Scientist: The target is a tautomerase family protein from Pseudomonadota, with this sequence: MCSKESCMPQAKIYGIRENLIPNRQAISDAVNEAISVAFKFPPERRLQRFFPMDRADFIYPPHERSERFTIVEIETFEGRSVETLKEVVQQIVQRIHESTGIERRDIDVIITQQPRHAWGLMGEAGDEINLSYSVKV
The starting nanobody, numbered sequentially along its chain, is: EVQLQASGGGLVQPGGSLRLSCAASGITFSTYSVSWYRQAPGKQREVVATISVDGGLYYQDSVEGRFTISRDMAKNTVYLQMNSLKPEDTAVYFCNALSVSRGGASYWGQGTQVTVSS

Folding the sequences together gives this model.
């Protein structure tokens, strides 16, 4: 069940095109499953954007990362506990690794929390939306 | 030393039931997320069900409604109740404990074989 403090997680996923695209479905599922279990978020409300990048545009430290380096950025409402944030990070890393073979050293997760009034969702300020807005068209 | 002991597998007819157990020593599941994974021959290991630290649940679509993950903190054990078993559920099942408080430490149990065949 999605709480008002845990609603609306969105993901952006970046990587080199040749390595990201073959794994797109597996990574999408892994991220959604992690968010579902850790944030108790309805799995049917998946909201993700994939950013396959040309190699020249994706710069990383080659001694520490490989060409399979994958960055997952999550935007969510402010208010989640430290424990919940750590769990979603570890769930994403574990599930991507297990489903794709991408090494843990190649998976970064960045979580940005924003107060609800800093969101505009379906044409409304985020602090004016609650679970009852789910029936609003 | 952390050890996860998975047990409860076996041979069962389609439609039957099994209960898998994952008992832990060296850790207490209170700060761990526990998952059951399965791997059929020639296939990638896949997550089947997860119970998070604070009780969040995840089930793979193909098992939702048939499998139930649960935990008994007094026995330091996580269970997977598998009902209405199908031949497609045939696999080696593994439990995994994932720490959110120890830099993402991950521990695996030995597999337990589940075979669904007439």
């Amino acid at each position: 069940m999605c709480s008002k403090e845990s609603c609306m997680p969105q993901a952006k996923i970046y990587g080199i095109r040749e390595n990201l695209i073959p794994n797109r479905q597996a990574i999408s599922d892994a991220v959604n499953e992690a968010i579902s279990v850790a944030f108790k978020f309805p799995p049917e409300r998946r909201l993700q954007r994939f950013f396959p990048m040309d190699r020249a545009d994706f710069i990383y430290p080659p001694h520490e990362r490989s060409e399979r380096f994958t960055i997952v950025e999550i935007e969510t409402f402010e208010g989640r506990s430290v424990e919940t944030l750590k769990e979603v990070v570890q769930q994403i890393v574990q599930r991507i690794h297990e489903s794709t073979g991408i090494e843990r050293r190649d998976i970064d997760v960045i979580i940005t929390q924003q107060p609800r009034h800093a969101w505009g969702l379906m044409g409304e300020a985020g602090d004016e939306i609650n679970l009852s807005y789910s029936v609003k068209v | 030393e952390v050890q996860l002991q998975a047990s409860g597998g076996g041979l069962v007819q389609p439609g039957g039931s099994l209960r898998l157990s994952c008992a832990a020593s060296g850790i207490t599941f209170s700060t761990y997320s526990v998952s059951w994974y399965r791997q059929a021959p020639g296939k990638q290991r896949e997550v089947v069900a997860t119970i998070s630290v604070d009780g969040g649940l995840y089930y793979q679509d193909s098992v939702e409604g048939r499998f139930t993950i649960s935990r008994d903190m007094a026995k330091n054990t996580v269970y997977l109740q598998m009902n209405s078993l199908k031949p497609e559920d045939t696999a080696v099942y593994f439990c995994n404990a994932l720490s959110v408080s120890r830099g993402g430490a991950s521990y695996w149990g030995q597999g337990t074989q589940v075979t669904v065949s007439s």

Colleague: The structures and effects on binding all come from computational prediction, not measurement.

Scientist: The first round tries S101T in the binder's CDR3, where Ser101 has no steady contact with the target. What happens?

Colleague: It is expected to hurt. Thr101 makes no steady contact either, so the interface doesn't explain the loss. The starting design remains our template, the best so far.

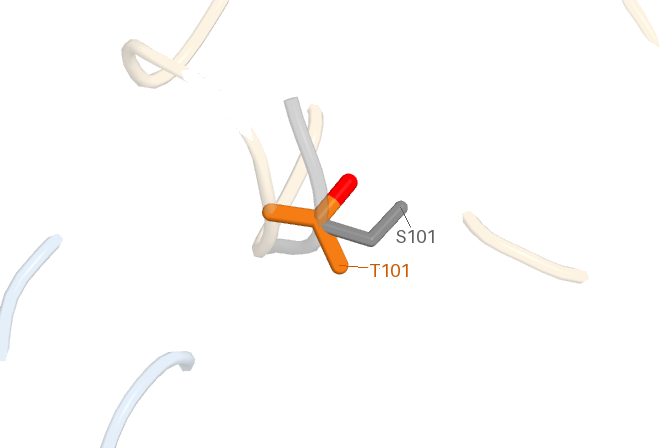
S101T is shown with no target residue near enough to draw; close-ups use gray for the old side chain, orange for the new and blue for target residues. In every panel, a dashed line is a polar contact in that particular model; only those that persist from model to model count as bonds in the text.

Scientist: What about L98Y? The binder's Leu98, in CDR3, rests against the target's Gln90, Gln91 and Gln94.

Colleague: Predicted affinity decreases sharply, and no reliable binding arrangement emerges. Leucine probably fits closely among those glutamines, where a large, rigid ring may not.

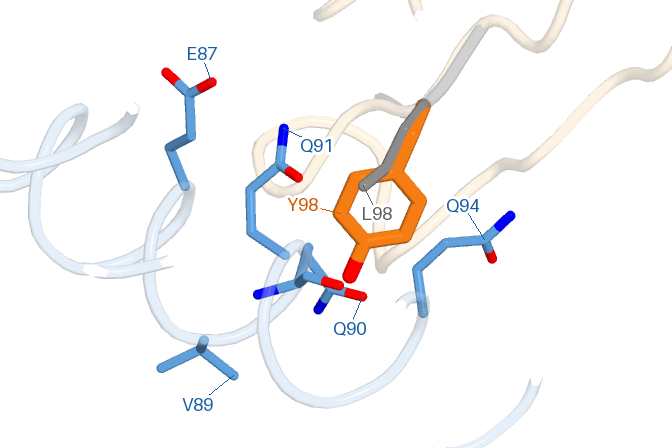
L98Y is overlaid on the earlier design's pose, with target Glu87, Val89, Gln90, Gln91 and Gln94.

Scientist: Next is G56S in CDR2. The binder's Gly56 only grazes the target's Val37 and Lys40.

Colleague: It underperforms in silico. Ser56 just brushes Lys40, and the binder shifts. Its Tyr37 gains a hydrogen bond to target Arg95, and its Val47 engages target Glu33. However, binder Arg45 loses its salt bridge to Glu98, while binder Thr50 and Tyr58 lose hydrogen bonds to Arg95 and Glu33. The loop may depend on backbone shapes that glycine adopts most easily.

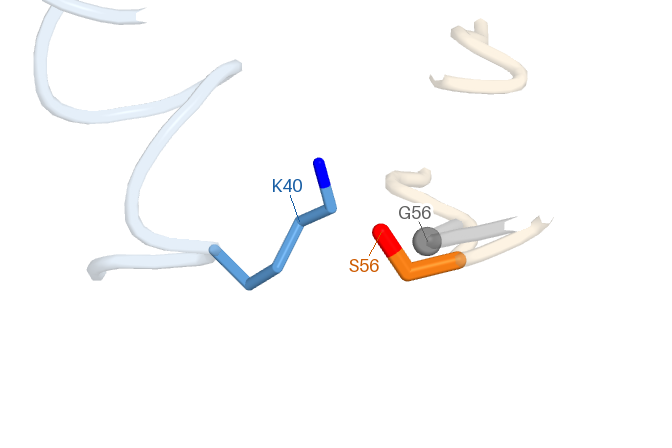
G56S appears near target Lys40, with the old binder overlaid on the new pose.

Scientist: And G56Y, putting a ring on that lightly touching glycine?

Colleague: That is expected to be a weaker binder. Tyr56 lies against the target's Ser36, Val37 and Lys40, but the added contact apparently doesn't repay the loss of glycine.

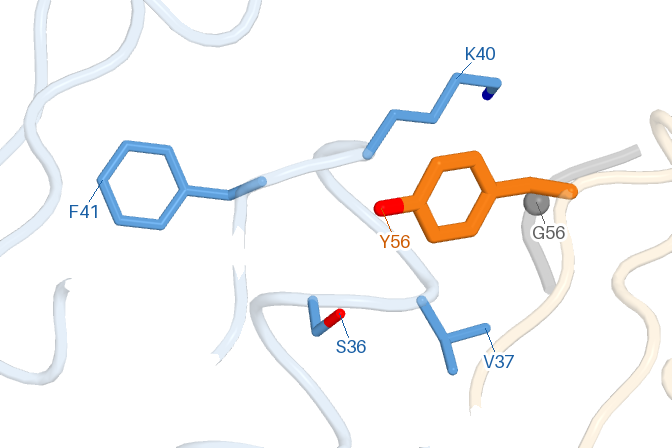
G56Y is shown with target Ser36, Val37, Lys40 and Phe41.

Scientist: How does the branched side chain of G56I fare at the same spot?

Colleague: It is predicted to diminish binding greatly. Ile56 meets target Val37 and Lys40, while binder Tyr58 loses its hydrogen bond to Glu33. Branching near the backbone may strain the loop.

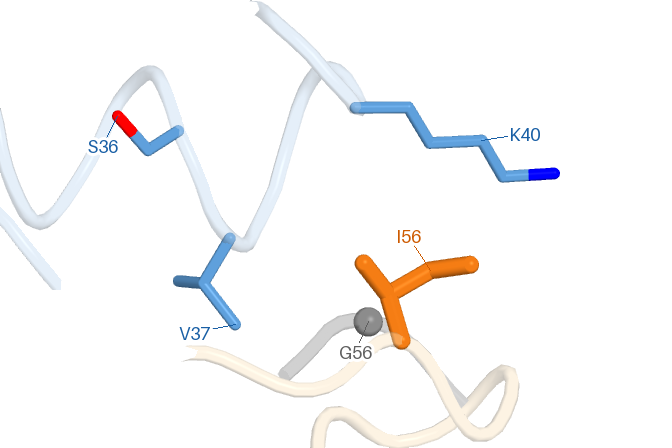
G56I is shown with target Ser36, Val37 and Lys40.

Scientist: Now Y58V, also in CDR2. The binder's Tyr58 hydrogen-bonds to target Glu33 and leans on both Glu33 and Val37.

Colleague: Predicted affinity increases, and this becomes the template. Val58 gives up the hydrogen bond but nestles against the target's Glu33, Ser36 and Val37. A compact nonpolar group seems to suit this helix face, and an exposed hydrogen bond may be worth little when water can substitute.

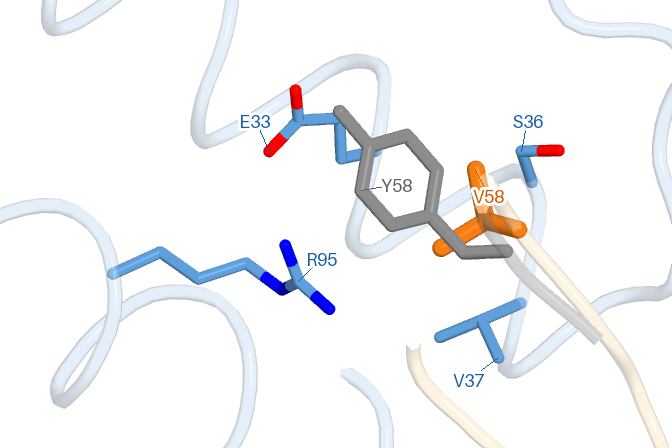
Y58V is shown with target Glu33, Ser36, Val37 and Arg95.

Scientist: What does V58R do, replacing that valine against the target's Glu33, Ser36 and Val37?

Colleague: It underperforms in silico, so valine stays. Arg58 forms a salt bridge with Glu33 and touches Val37 and Pro43. Binder Ser33 and Val53 also gain hydrogen bonds to target Glu87. Even so, a long, flexible, charged side chain probably fits this patch less well than a short nonpolar one.

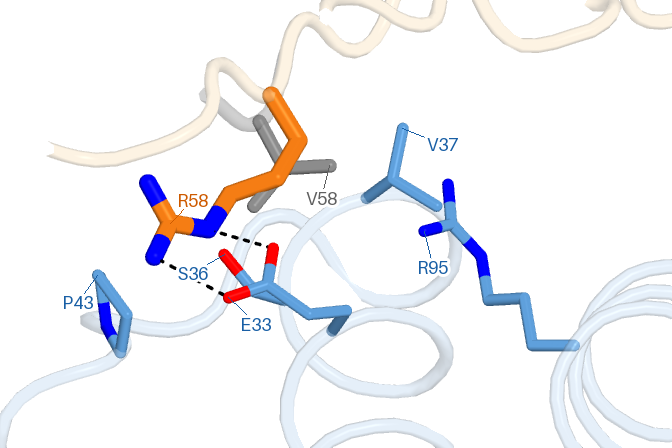
V58R is shown with target Glu33, Ser36, Val37, Pro43 and Arg95.

Scientist: Then L98A, which shortens the binder's leucine against target Gln90, Gln91 and Gln94?

Colleague: This is expected to hurt badly, and the binder finds no dependable placement. Alanine presumably leaves a gap. Together with the tyrosine result, that suggests the site needs leucine's size and shape.

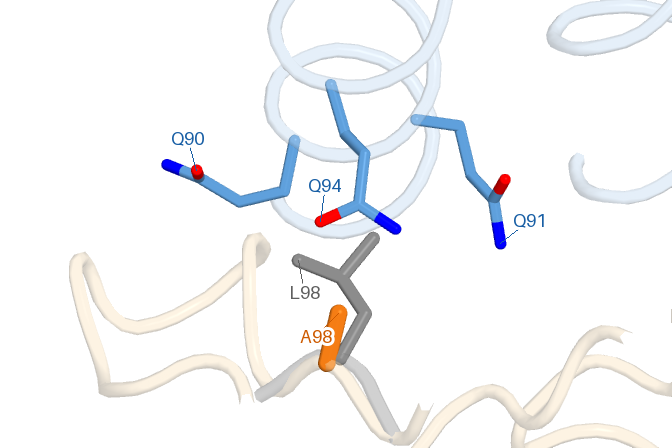
L98A is overlaid on the earlier design's pose, with target Gln90, Gln91 and Gln94.

Scientist: How about G56L, at the binder glycine that skims target Val37 and Lys40?

Colleague: Predicted affinity decreases steeply, with no trustworthy pose. Leucine branches farther out than isoleucine, so branching near the backbone can't be the whole problem. Losing glycine is the likelier common cause.

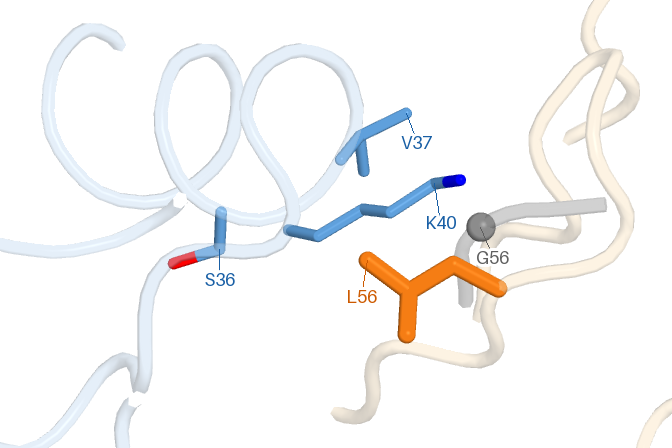
G56L is shown with target Ser36, Val37 and Lys40.

Scientist: Consider D54L in CDR2. The binder's Asp54 has a backbone hydrogen bond with target Lys40 and sits near target Glu87, which is also negative.

Colleague: Predicted binding is about the same, and the template is unchanged. Leu54 keeps the bond to Lys40. Removing the charge clash brings no net gain, perhaps because leucine offers nothing further on this polar surface.

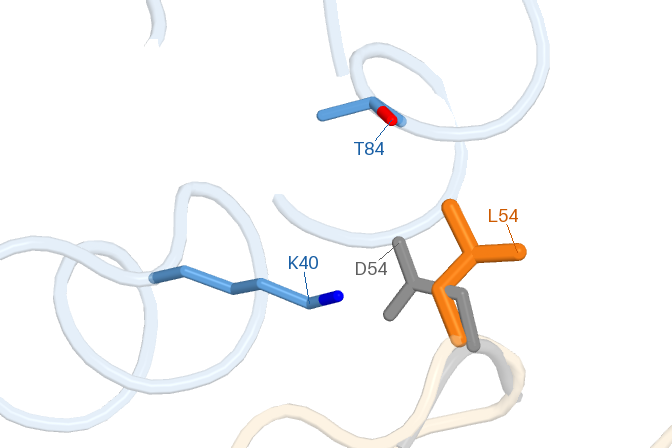
D54L is shown with target Lys40 and Thr84.

Scientist: What follows from T50G? The binder's Thr50, in CDR2, touches target Val37 and hydrogen-bonds to target Arg95.

Colleague: It is expected to be a far weaker binder, and its position on the target is uncertain. Threonine has a methyl group for the valine and a hydroxyl for the arginine. Glycine removes both and may also loosen the strand.

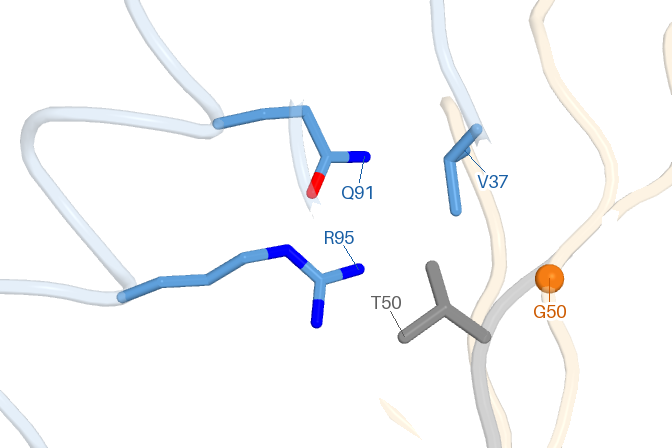
T50G is shown with target Val37, Gln91 and Arg95.

Scientist: And N96D? The binder's Asn96, in CDR3, hydrogen-bonds to target Gln94.

Colleague: That replacement is predicted to diminish binding severely. Asp96 still bonds to Gln94, so the contacts don't account for it. Possibly a negative charge is costly to bury here, particularly with target Glu98 one helical turn from Gln94.

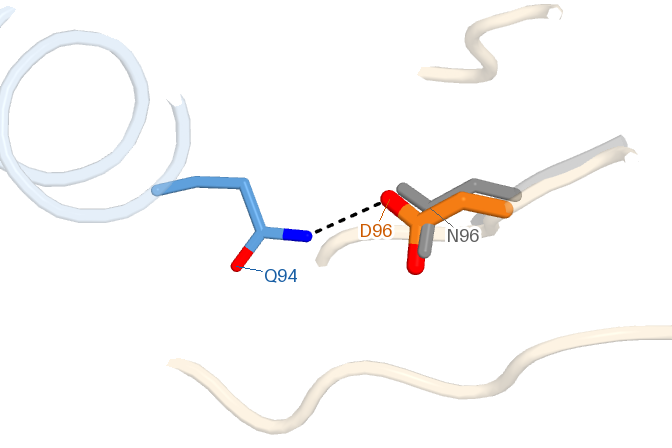
N96D is shown with target Gln94.

Scientist: What about D54E, lengthening the binder aspartate that has the backbone bond to target Lys40 and lies near target Glu87?

Colleague: It outperforms the template in silico and takes its place, keeping Val58. Glu54 retains the Lys40 bond, while binder Ser33 and Val53 gain hydrogen bonds to Glu87, the latter through the backbone. The longer side chain may carry its charge clear of Glu87 and let those neighbors settle. Since leucine changes little, remaining polar may matter too.

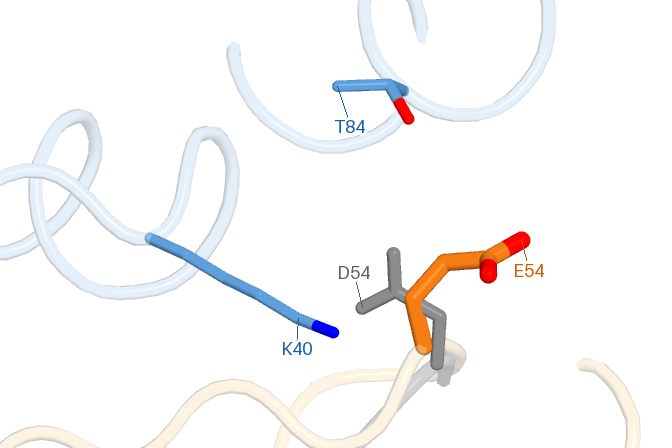
D54E is shown with target Lys40 and Thr84.

Scientist: Next is T28S in CDR1, where the binder's Thr28 makes no lasting target contact.

Colleague: Predicted affinity decreases markedly, and no convincing complex forms. The contacts offer no explanation, though threonine might help shape the loop.

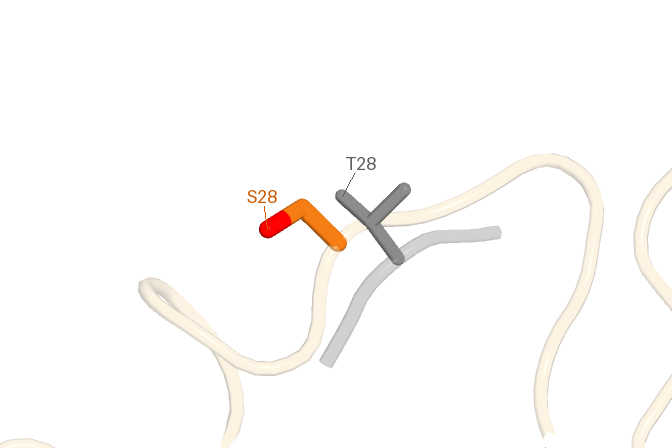
T28S is shown with no target residue near enough to draw.

Scientist: How does G104W do? The binder's Gly104, in CDR3, only brushes target Gln90.

Colleague: It is expected to hurt. Trp104 spreads over the target's Val89, Gln90 and Val93, and binder Ser99 gains a backbone hydrogen bond with Gln90. The cost may lie in the loop's shape, which could rely on glycine.

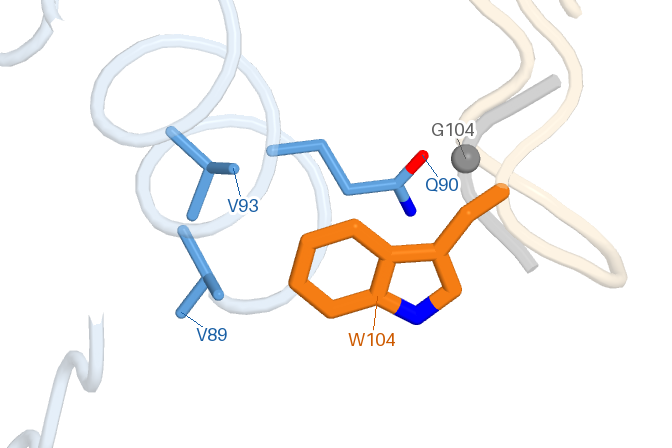
G104W is shown with target Val89, Gln90 and Val93.

Scientist: And S35Y in CDR1? The binder's Ser35 hardly reaches target Arg95.

Colleague: The variant underperforms in silico. Tyr35 hydrogen-bonds to target Gln91 and presses against Gln91, Gln94 and Arg95, but binder Leu98 loses its contact with Gln91. The ring seems to crowd a more valuable neighbor.

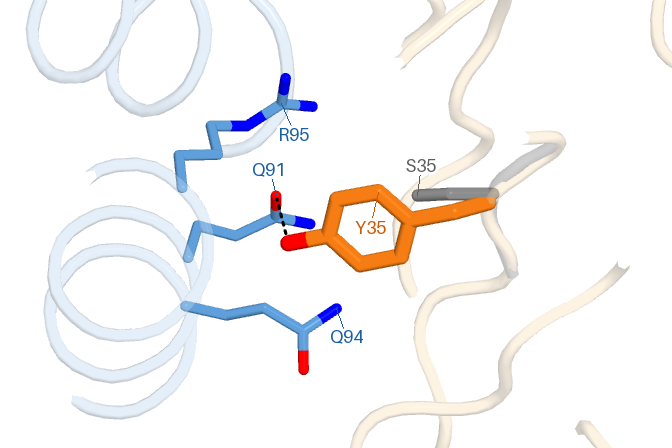
S35Y is shown with target Gln91, Gln94 and Arg95.

Scientist: What does G56S do on the template carrying Val58 and Glu54? Binder Gly56 still just grazes target Val37 and Lys40.

Colleague: It is predicted to diminish binding greatly, leaving no reliable pose. The penalty exceeds serine's earlier one, and again points to a need for glycine.

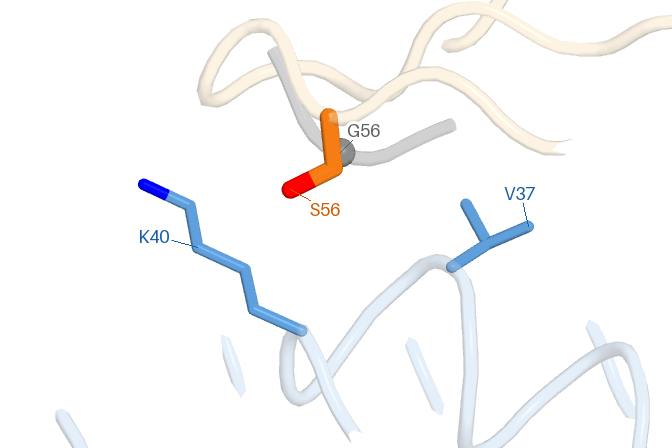
G56S is shown with target Val37 and Lys40.

Scientist: Which design comes out best, and what does this target want?

Colleague: The best carries Y58V and D54E. It is expected to be a stronger binder than the start, with moderate confidence in the modelled interface. Its sequence is: EVQLQASGGGLVQPGGSLRLSCAASGITFSTYSVSWYRQAPGKQREVVATISVEGGLVYQDSVEGRFTISRDMAKNTVYLQMNSLKPEDTAVYFCNALSVSRGGASYWGQGTQVTVSS

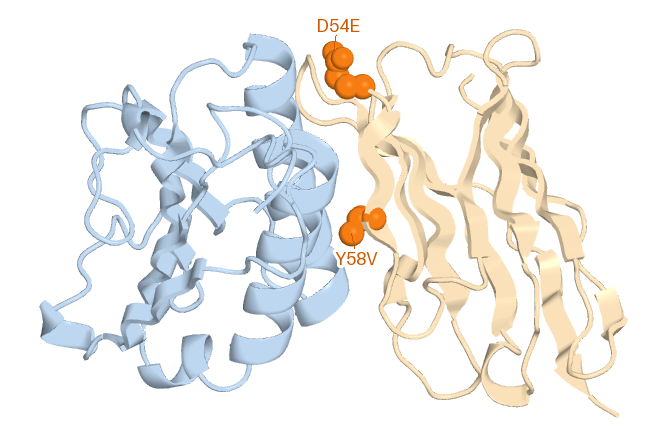
The final complex has the target in pale blue, the binder in pale orange and the changed side chains as orange spheres.

Colleague: The predictions favor close-fitting side chains on a largely polar, helical surface. Around target Glu33 and Val37, they prefer compact valine at binder position 58, along with Thr50, which also bonds to target Arg95. Against the target's Gln90, Gln91 and Gln94, they prefer leucine at 98 and neutral asparagine at 96. Glutamate does best at binder position 54, with Lys40 held by a backbone bond and Glu87 engaged by binder Ser33 and Val53. The framework's Tyr37, Arg45 and Trp108 meet target Glu98, though no replacement tests them.

The predictions argue against replacing binder Gly56, adding large rings at 35 or 104, resizing Leu98 or putting a negative charge at 96. Even mild changes to binder Thr28 and Ser101, which have no steady target contact, are expected to hurt. Here, extra contacts alone are a poor guide to predicted affinity.